# Interface changes in a nanobody designed against a DUF3168 domain-containing protein

Target, a DUF3168 domain-containing protein: MSDPTVALQQAMTDRLRAILGEEIGVYDFVSEAATLPYATVGVISAVPIDEMCWDRSEVSVQIDLWDDEQTSRKVKERAAVVRDAFHEFDGLVVTGFAVDRMRVDGVFLSREAQTLLNRARIVVAVEAQPN

Starting nanobody: QVQLQESGGGLVQAGGSLRLSCAASGTDFNFDYAGWYRQAPGKQREWVAGIFSNGKTHYADFVKGRFTISRDNAKNTVFLQMNSLKPEDTAVYYCNRYQSGEPESGWPWGKGTQVTVSS

In silico complex, binder last:
């Protein structure tokens, strides 16, 4: 119960699925090719805010959006939706935890030259503490 | 039980306009996010537009400035104003909403409202 990462990732995944719709799969990991377009969600770090205890932590969550469009227009548009879904959102319910702050730290775009896949990476910082 | 109620559809000539309404029965219509979706025969339901509780809006690429999603001042109704309608907009239109802490699937889909655009 003192570790928010599982509950947080689930709550963020639920919100993404609702917002992105049925046509875009949302996964924890993709170990094999998923049907494009898709999104992934994963915690990339959790650190204590107070060095003396782990009551409060900052969790960094990575959201990747993938498509195979000829340009980056659609992935940029989806990234803007995801940014607005999480940046300064104060209503996220995470079972067992209070979310004190949520902000988008950045949106990072790339195109893989070999596969011609577009990626938008949205990094979300979340401050959480046990209820 | 909570029910979503879509209305405002009908038969309209190409280039015409319709305004769709989405309301809830049996409770306040609270949401963190609400969306309009459409389904043509033989196709999957597709997202059309969305509105966040802070008023920010987003639209599918095919809308191209023709549709506007909005919420009334009393926060009980979500609208989709559809202008410059084309035959390819013909579909059953649905709304749905999401609230953090509620079941992931959102509310049950309503019956939708038929929009038919004649050429």
């Amino acid at each position: 119960m003192s570790d928010p990462t599982v509950a947080l990732q689930q709550a963020m995944t639920d919100r993404l699925r609702a917002i992105l719709g049925e046509e875009i799969g949302v996964y924890d990991f993709v170990s094999e090719a998923a049907t494009l377009p898709y999104a992934t969600v994963g915690v990339i770090s959790a650190v204590p805010i107070d060095e003396m205890c782990w009551d409060r932590s900052e969790v960094s969550v990575q959201i990747d959006l993938w498509d195979d469009e000829q340009t980056s227009r659609k992935v940029k548009e989806r990234a803007a939706v995801v940014r607005d879904a999480f940046h300064e959102f104060d209503g996220l319910v995470v079972t067992g935890f209070a979310v004190d702050r949520m902000r988008v730290d950045g949106v990072f775009l790339s195109r893989e030259a070999q596969t011609l896949l577009n990626r938008a990476r949205i990094v979300v910082a979340v401050e959480a503490q046990p209820n | 039980q909570v029910q979503l109620q879509e209305s405002g559809g009908g038969l309209v000539q190409a280039g015409g306009s319709l305004r769709l309404s989405c309301a809830a029965s049996g409770t306040d219509f609270n949401f963190d996010y609400a969306g309009w979706y459409r389904q043509a025969p033989g196709k999957q339901r597709e997202w059309v537009a969305g509105i966040f509780s802070n008023g920010k809006t987003h639209y599918a690429d095919f809308v191209k400035g023709r549709f506007t999603i909005s919420r009334d001042n009393a926060k009980n109704t979500v609208f989709l104003q559809m202008n410059s309608l084309k035959p390819e907009d013909t579909a059953v239109y649905y709304c749905n909403r999401y609230q953090s802490g509620e079941p992931e699937s959102g509310w049950p889909w309503g019956k939708g409202t038929q929009v038919t655009v004649s050429s």

The target site combines two helical stretches, around D14–I19 and E77–A85, with the loop F89–V93. Hydrophobic residues such as I19, V81 and F89 lie among charged ones, including D14, R15, E77 and D84. Numbering is sequential along each chain and follows no antibody scheme.

All structures and binding effects are computed, not measured. Each candidate is made from and compared with the baseline, the best design so far.

## D32I

Binder D32, in CDR1, rests against target F89. With D32I, predicted affinity falls sharply relative to the baseline. The candidate has no reliable pose, which suggests that hydrophobicity alone does not suit this position, despite the aromatic neighbour.

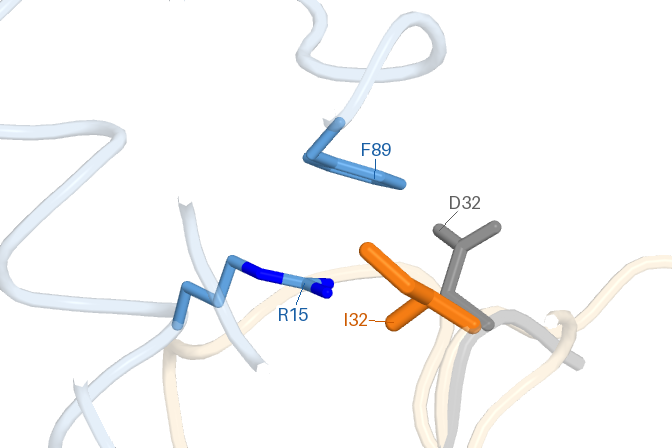
D32I overlaid on the baseline pose near R15 and F89, with the old side chain gray, the new one orange and target residues blue. In every panel, a dashed line is a polar contact in that particular model; the description keeps to bonds found in a majority of the models.

## H58F and E104Y

Binder H58 (CDR2) contacts target A80 and V81 and hydrogen-bonds to D84, while binder E104 (CDR3) touches the like-charged target D14. With H58F and E104Y, the binder is predicted to bind far less tightly. No dependable complex emerges. Phenylalanine cannot make the histidine's hydrogen bond, but either change could be responsible.

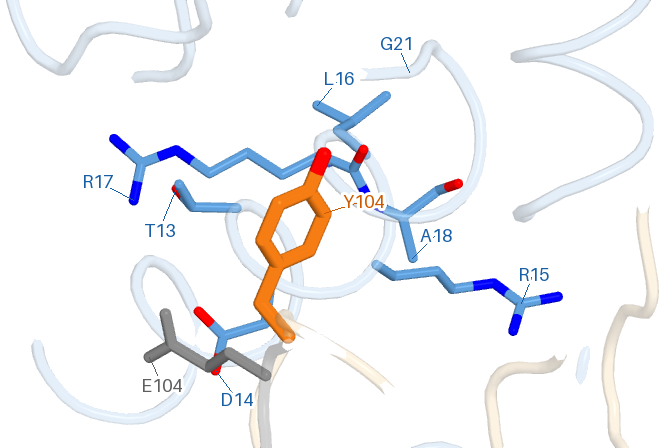
E104Y overlaid on the baseline pose near target D14, R17 and A18.

## F52Y

Binder F52, in CDR2, spans both helices, touching target I19, V81, D84 and A85. Against the baseline, F52Y is modelled to bind much more weakly. Its placement is uncertain; the added hydroxyl may fit poorly in a snug, largely nonpolar space.

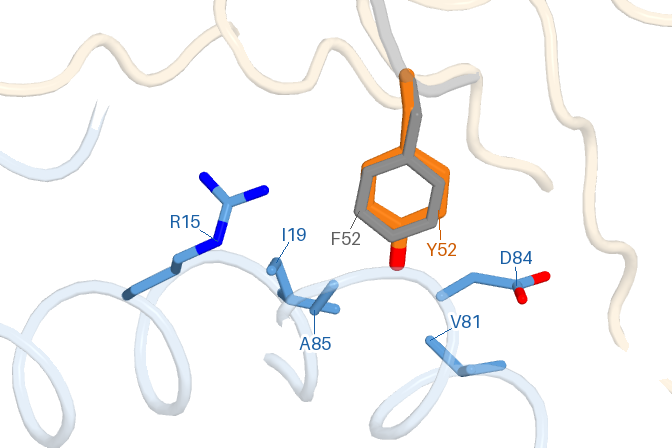
F52Y overlaid on the baseline pose among target I19, V81, D84 and A85.

## D32E and S100A

Binder D32 touches target F89, and binder S100 (CDR3) contacts target L92 and hydrogen-bonds to the V93 backbone. For D32E with S100A, computed affinity is far lower. No clear pose is found, and lengthening the acid cannot be separated here from removing the hydroxyl.

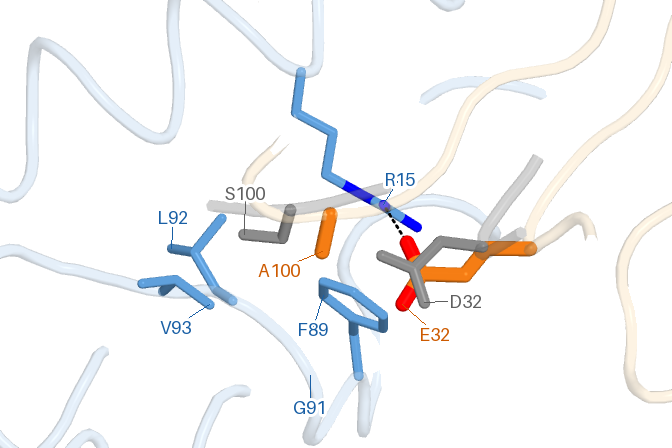
D32E and S100A with target R15, F89, L92 and V93.

## F52V and Y98F

Binder F52 bridges the helices, while Y98 (CDR3) lies against target D14, R15 and A18. With F52V and Y98F, predicted binding comes out much weaker. The binder cannot be placed reliably, which could reflect the lost ring, the lost hydroxyl or both.

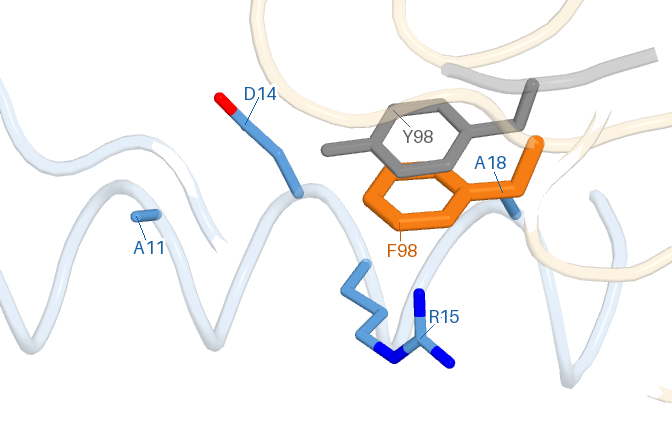
Y98F with target A11, D14, R15 and A18.

## S105N

Binder S105, in CDR3, makes no consistent target contact. With S105N, predicted affinity increases, and this candidate becomes the baseline. The asparagine has no consistent partner on the target either, so the contacts do not explain the gain.

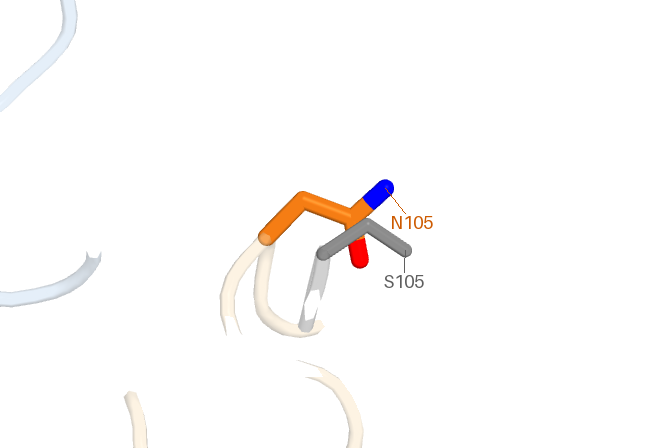
S105N, with no target residue near enough to draw.

## S100A

Binder S100 now touches target F89 and L92 and still hydrogen-bonds to the V93 backbone. With S100A alone, the binder is expected to bind far less tightly. No convincing pose remains. Alanine removes only the hydroxyl, suggesting that this group helps hold CDR3 against the target loop in this baseline.

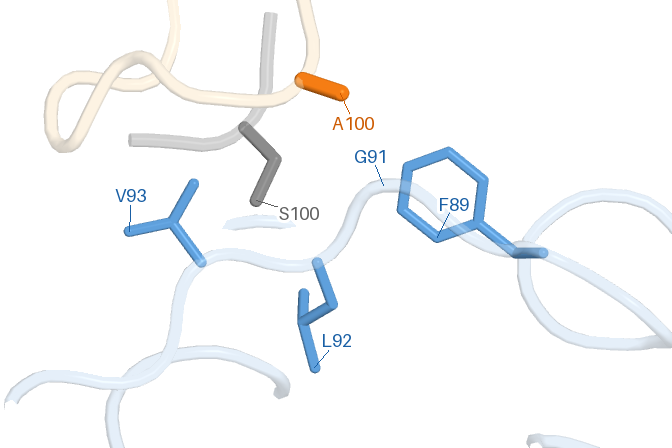
S100A with target F89, G91, L92 and V93.

## F52V

Binder F52 contacts target I19, D84 and A85. Compared with the baseline, F52V alone is predicted to bind much more weakly. It has no well-defined pose, perhaps because valine is too short to fill the ring's space.

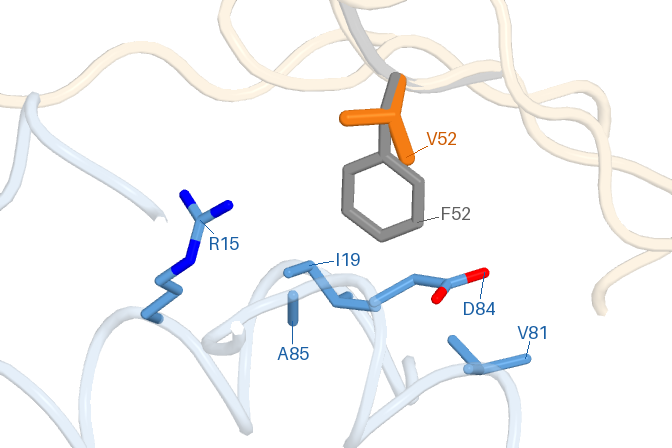
F52V overlaid on the baseline pose near target I19, D84 and A85.

## D32Y

Binder D32 still lies against target F89. For D32Y, modelled affinity is far lower. Tyrosine could in principle stack with phenylalanine, yet no reliable complex results. Together with D32I, this hints that small size, negative charge or both matter here.

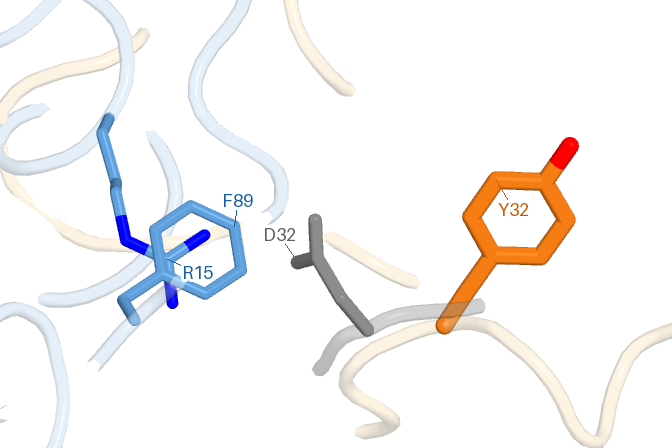
D32Y overlaid on the baseline pose near target R15 and F89.

## Y59E and E104V

Binder Y59 (CDR2) only grazes target E77, and binder E104 sits against the acidic target D14. With Y59E and E104V, predicted binding comes out stronger, and both changes enter the baseline.

E59 remains marginal, whereas V104 contacts target D14, R17 and A18. In the binder framework, W47 gains contact with target V81, and D61 gains a backbone hydrogen bond with target E77. Replacing a repelling charge with a compact nonpolar group is a plausible explanation, although neither change is tested alone.

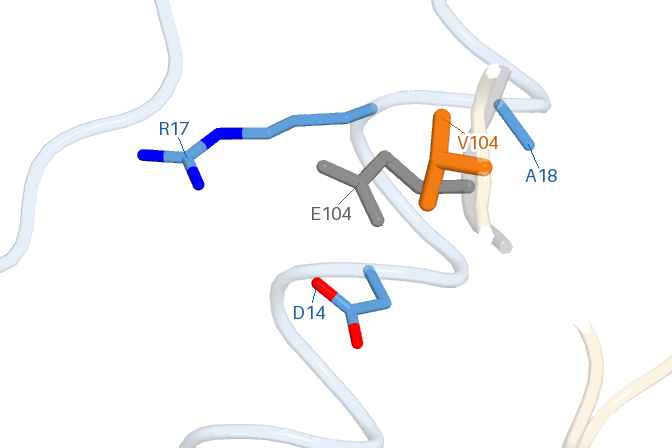
E104V with target D14, R17 and A18.

## S100L and G101V

Binder S100 contacts target F89, L92 and V93, keeping its hydrogen bond, and its CDR3 neighbour G101 brushes V93. With S100L and G101V, predicted affinity drops steeply. The binding mode is unresolved. Added bulk, the missing hydroxyl or the loss of glycine's backbone freedom could each contribute.

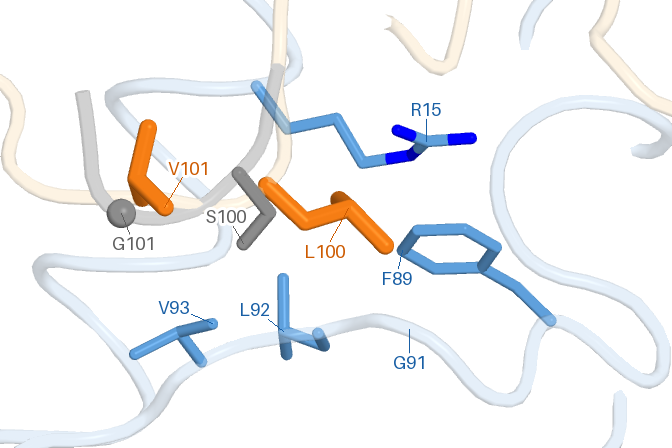
S100L and G101V overlaid on the baseline pose near target F89, G91, L92 and V93.

## Y98L

Binder Y98 lies along target D14, R15 and A18. With Y98L, the binder is predicted to bind more tightly, and the change is carried forward.

L98 contacts target A18 and I19, a nonpolar pair that suits an aliphatic side chain. Binder D32 gains a salt bridge with target R15, and framework Y37 now hydrogen-bonds to the target I19 backbone and touches G21. In exchange, binder F52 loses target I19 and V81, and binder K56 loses its packing against target D84. Removing the bulky ring may free R15 to pair with D32 and let the interface resettle.

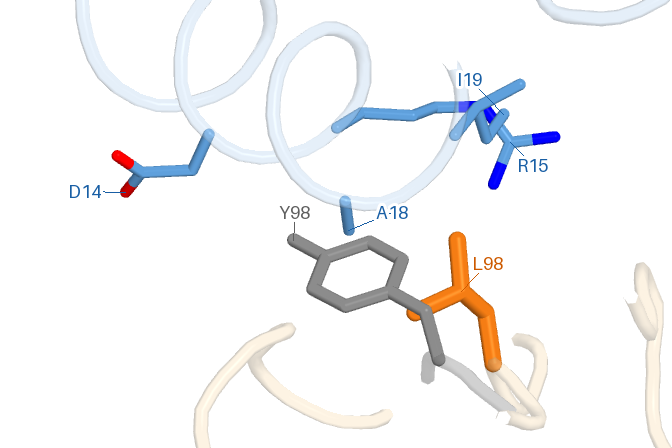
Y98L with target D14, R15, A18 and I19.

## E59K and N96I

Binder E59 and N96 (CDR3) make only glancing contact with target E77 and A18, respectively. The candidate with E59K and N96I is modelled to bind about as well as the baseline, which is retained.

K59 still hardly reaches E77, despite its complementary charge, and I96 has no stable target contact. Binder W109 gains contact with target E22, while binder Q44 loses target E23 and binder K64 loses its salt bridge to target E77. These shifts may roughly cancel.

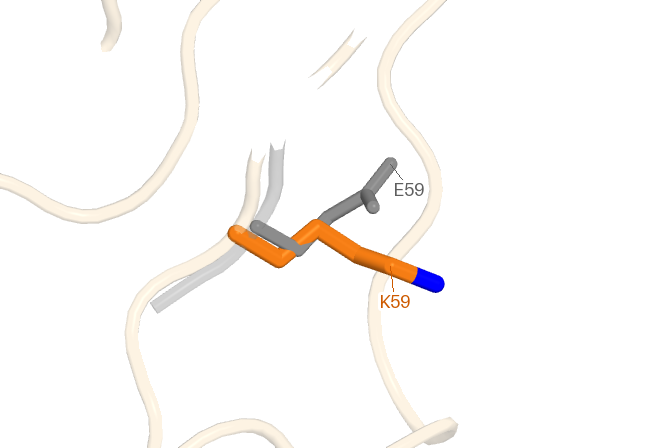
E59K, with no target residue near enough to draw.

## F52W

Binder F52 now rests on target D84 and A85. For F52W, computed affinity is far lower. No trustworthy pose is obtained; the indole keeps aromatic character but is probably too large.

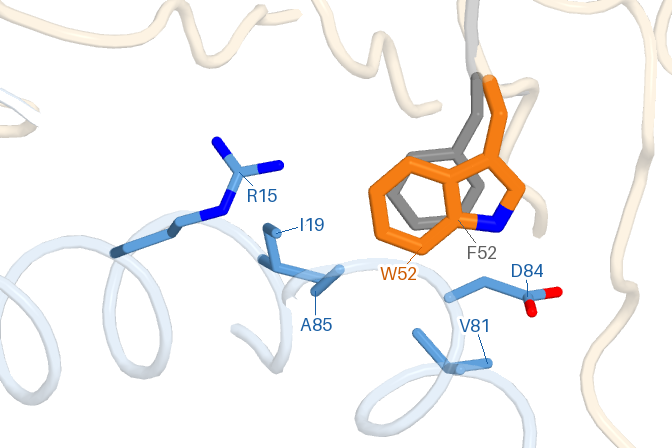
F52W overlaid on the baseline pose near target I19, V81, D84 and A85.

## F52I

F52I replaces the same binder ring over target D84 and A85. Predicted binding comes out much weaker than for the baseline. The candidate finds no settled position, suggesting that a branched hydrophobic side chain cannot stand in for the flat ring.

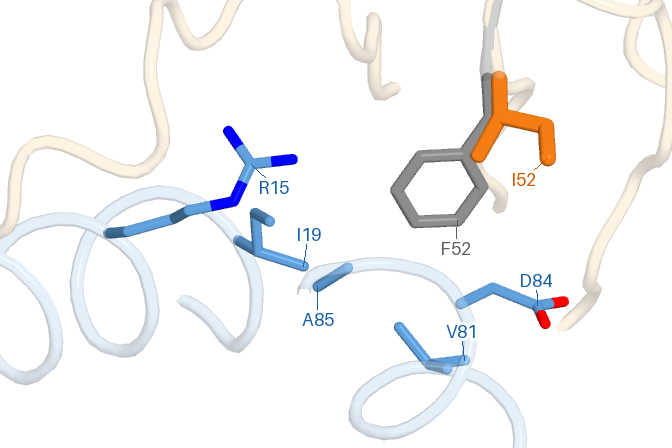
F52I overlaid on the baseline pose near target I19, V81, D84 and A85.

## Y33M

Binder Y33, in CDR1, leans on target I19. With Y33M, predicted affinity decreases greatly. There is no reliable pose to inspect, but flexible methionine may lack the broad, rigid surface that tyrosine offers.

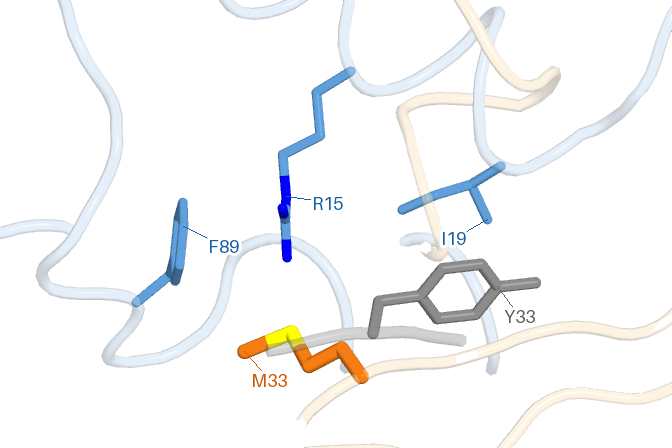
Y33M overlaid on the baseline pose near target R15, I19 and F89.

## D32P and F52L

Binder D32 pairs with target R15 and touches F89, while binder F52 covers target D84 and A85. With D32P and F52L, the binder is expected to bind far less tightly. The complex is poorly defined. Proline removes the charge and constrains the backbone, and leucine removes the aromatic ring; their effects are not separated.

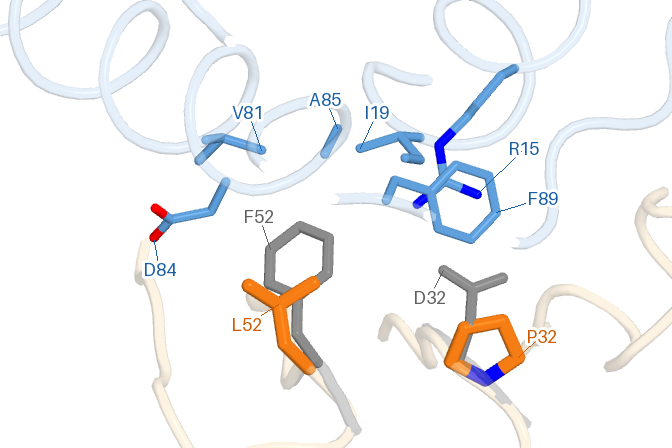
D32P and F52L overlaid on the baseline pose near target R15, D84, A85 and F89.

## D32R and S100T

Binder D32 holds its salt bridge to target R15 and its contact with F89, whereas binder S100 now only skims target F89, D90 and G91. Against the baseline, D32R with S100T is predicted to bind much more weakly. No secure placement is found. Repulsion between the new arginine and R15 is plausible, though threonine may also contribute.

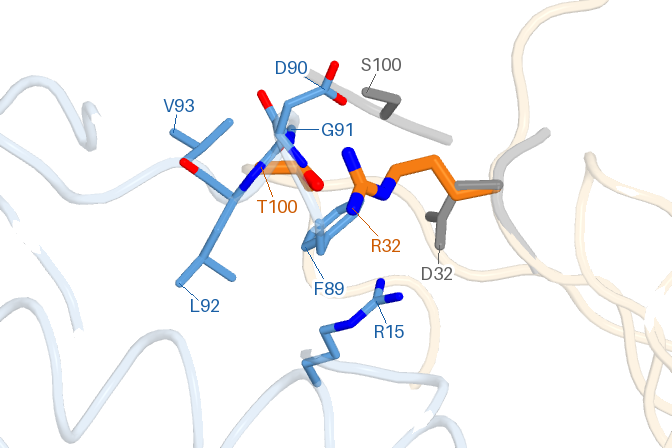
D32R and S100T overlaid on the baseline pose near target R15, F89, D90 and G91.

## Final design: Y59E, Y98L, E104V and S105N

The best design carries these four changes and is predicted to bind far more strongly than the starting nanobody, with a confidently modelled interface.

Final nanobody: QVQLQESGGGLVQAGGSLRLSCAASGTDFNFDYAGWYRQAPGKQREWVAGIFSNGKTHEADFVKGRFTISRDNAKNTVFLQMNSLKPEDTAVYYCNRLQSGEPVNGWPWGKGTQVTVSS

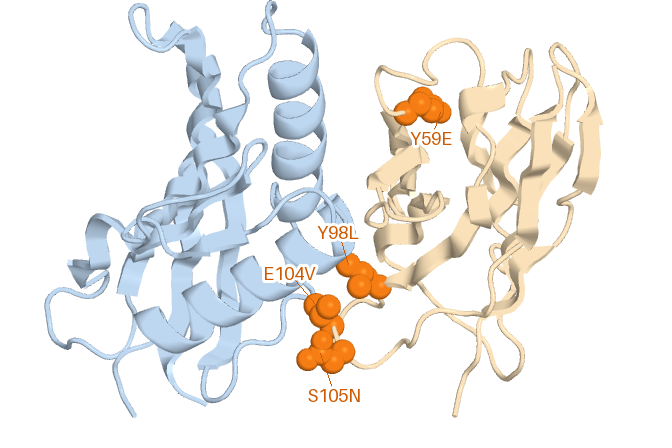
The final complex, with the target pale blue, the binder pale orange and side chains that differ from the start as orange spheres.

## What the predictions favor

The predictions favor closely fitted hydrophobic groups over the target helices: binder Y33 on I19, L98 on A18 and I19, and F52 on D84 and A85. Leucine is preferred to tyrosine at position 98, but position 52 tolerates none of the larger, smaller or more polar replacements tried.

Around this core, they favor complementary polar groups. Binder D32 pairs with target R15, and binder H58 and K56 engage target D84. The framework also participates: Y37 and W47 meet target I19 and V81, and R45, D61 and K64 form salt bridges with target E22, R73 and E77, respectively, although these positions are untested. Near target D14, a compact neutral residue at binder position 104 appears preferable to an acid, on the evidence of a paired change. Serine is best kept at position 100, even though its hydrogen bond is absent from the final model, where binder G101 instead bonds backbone to backbone with target G91.

The predictions disfavor replacing binder D32, Y33 or F52, or removing the S100 hydroxyl. Paired changes also caution against altering H58 or adding bulk at positions 100 and 101, whereas positions 59 and 96 appear more permissive.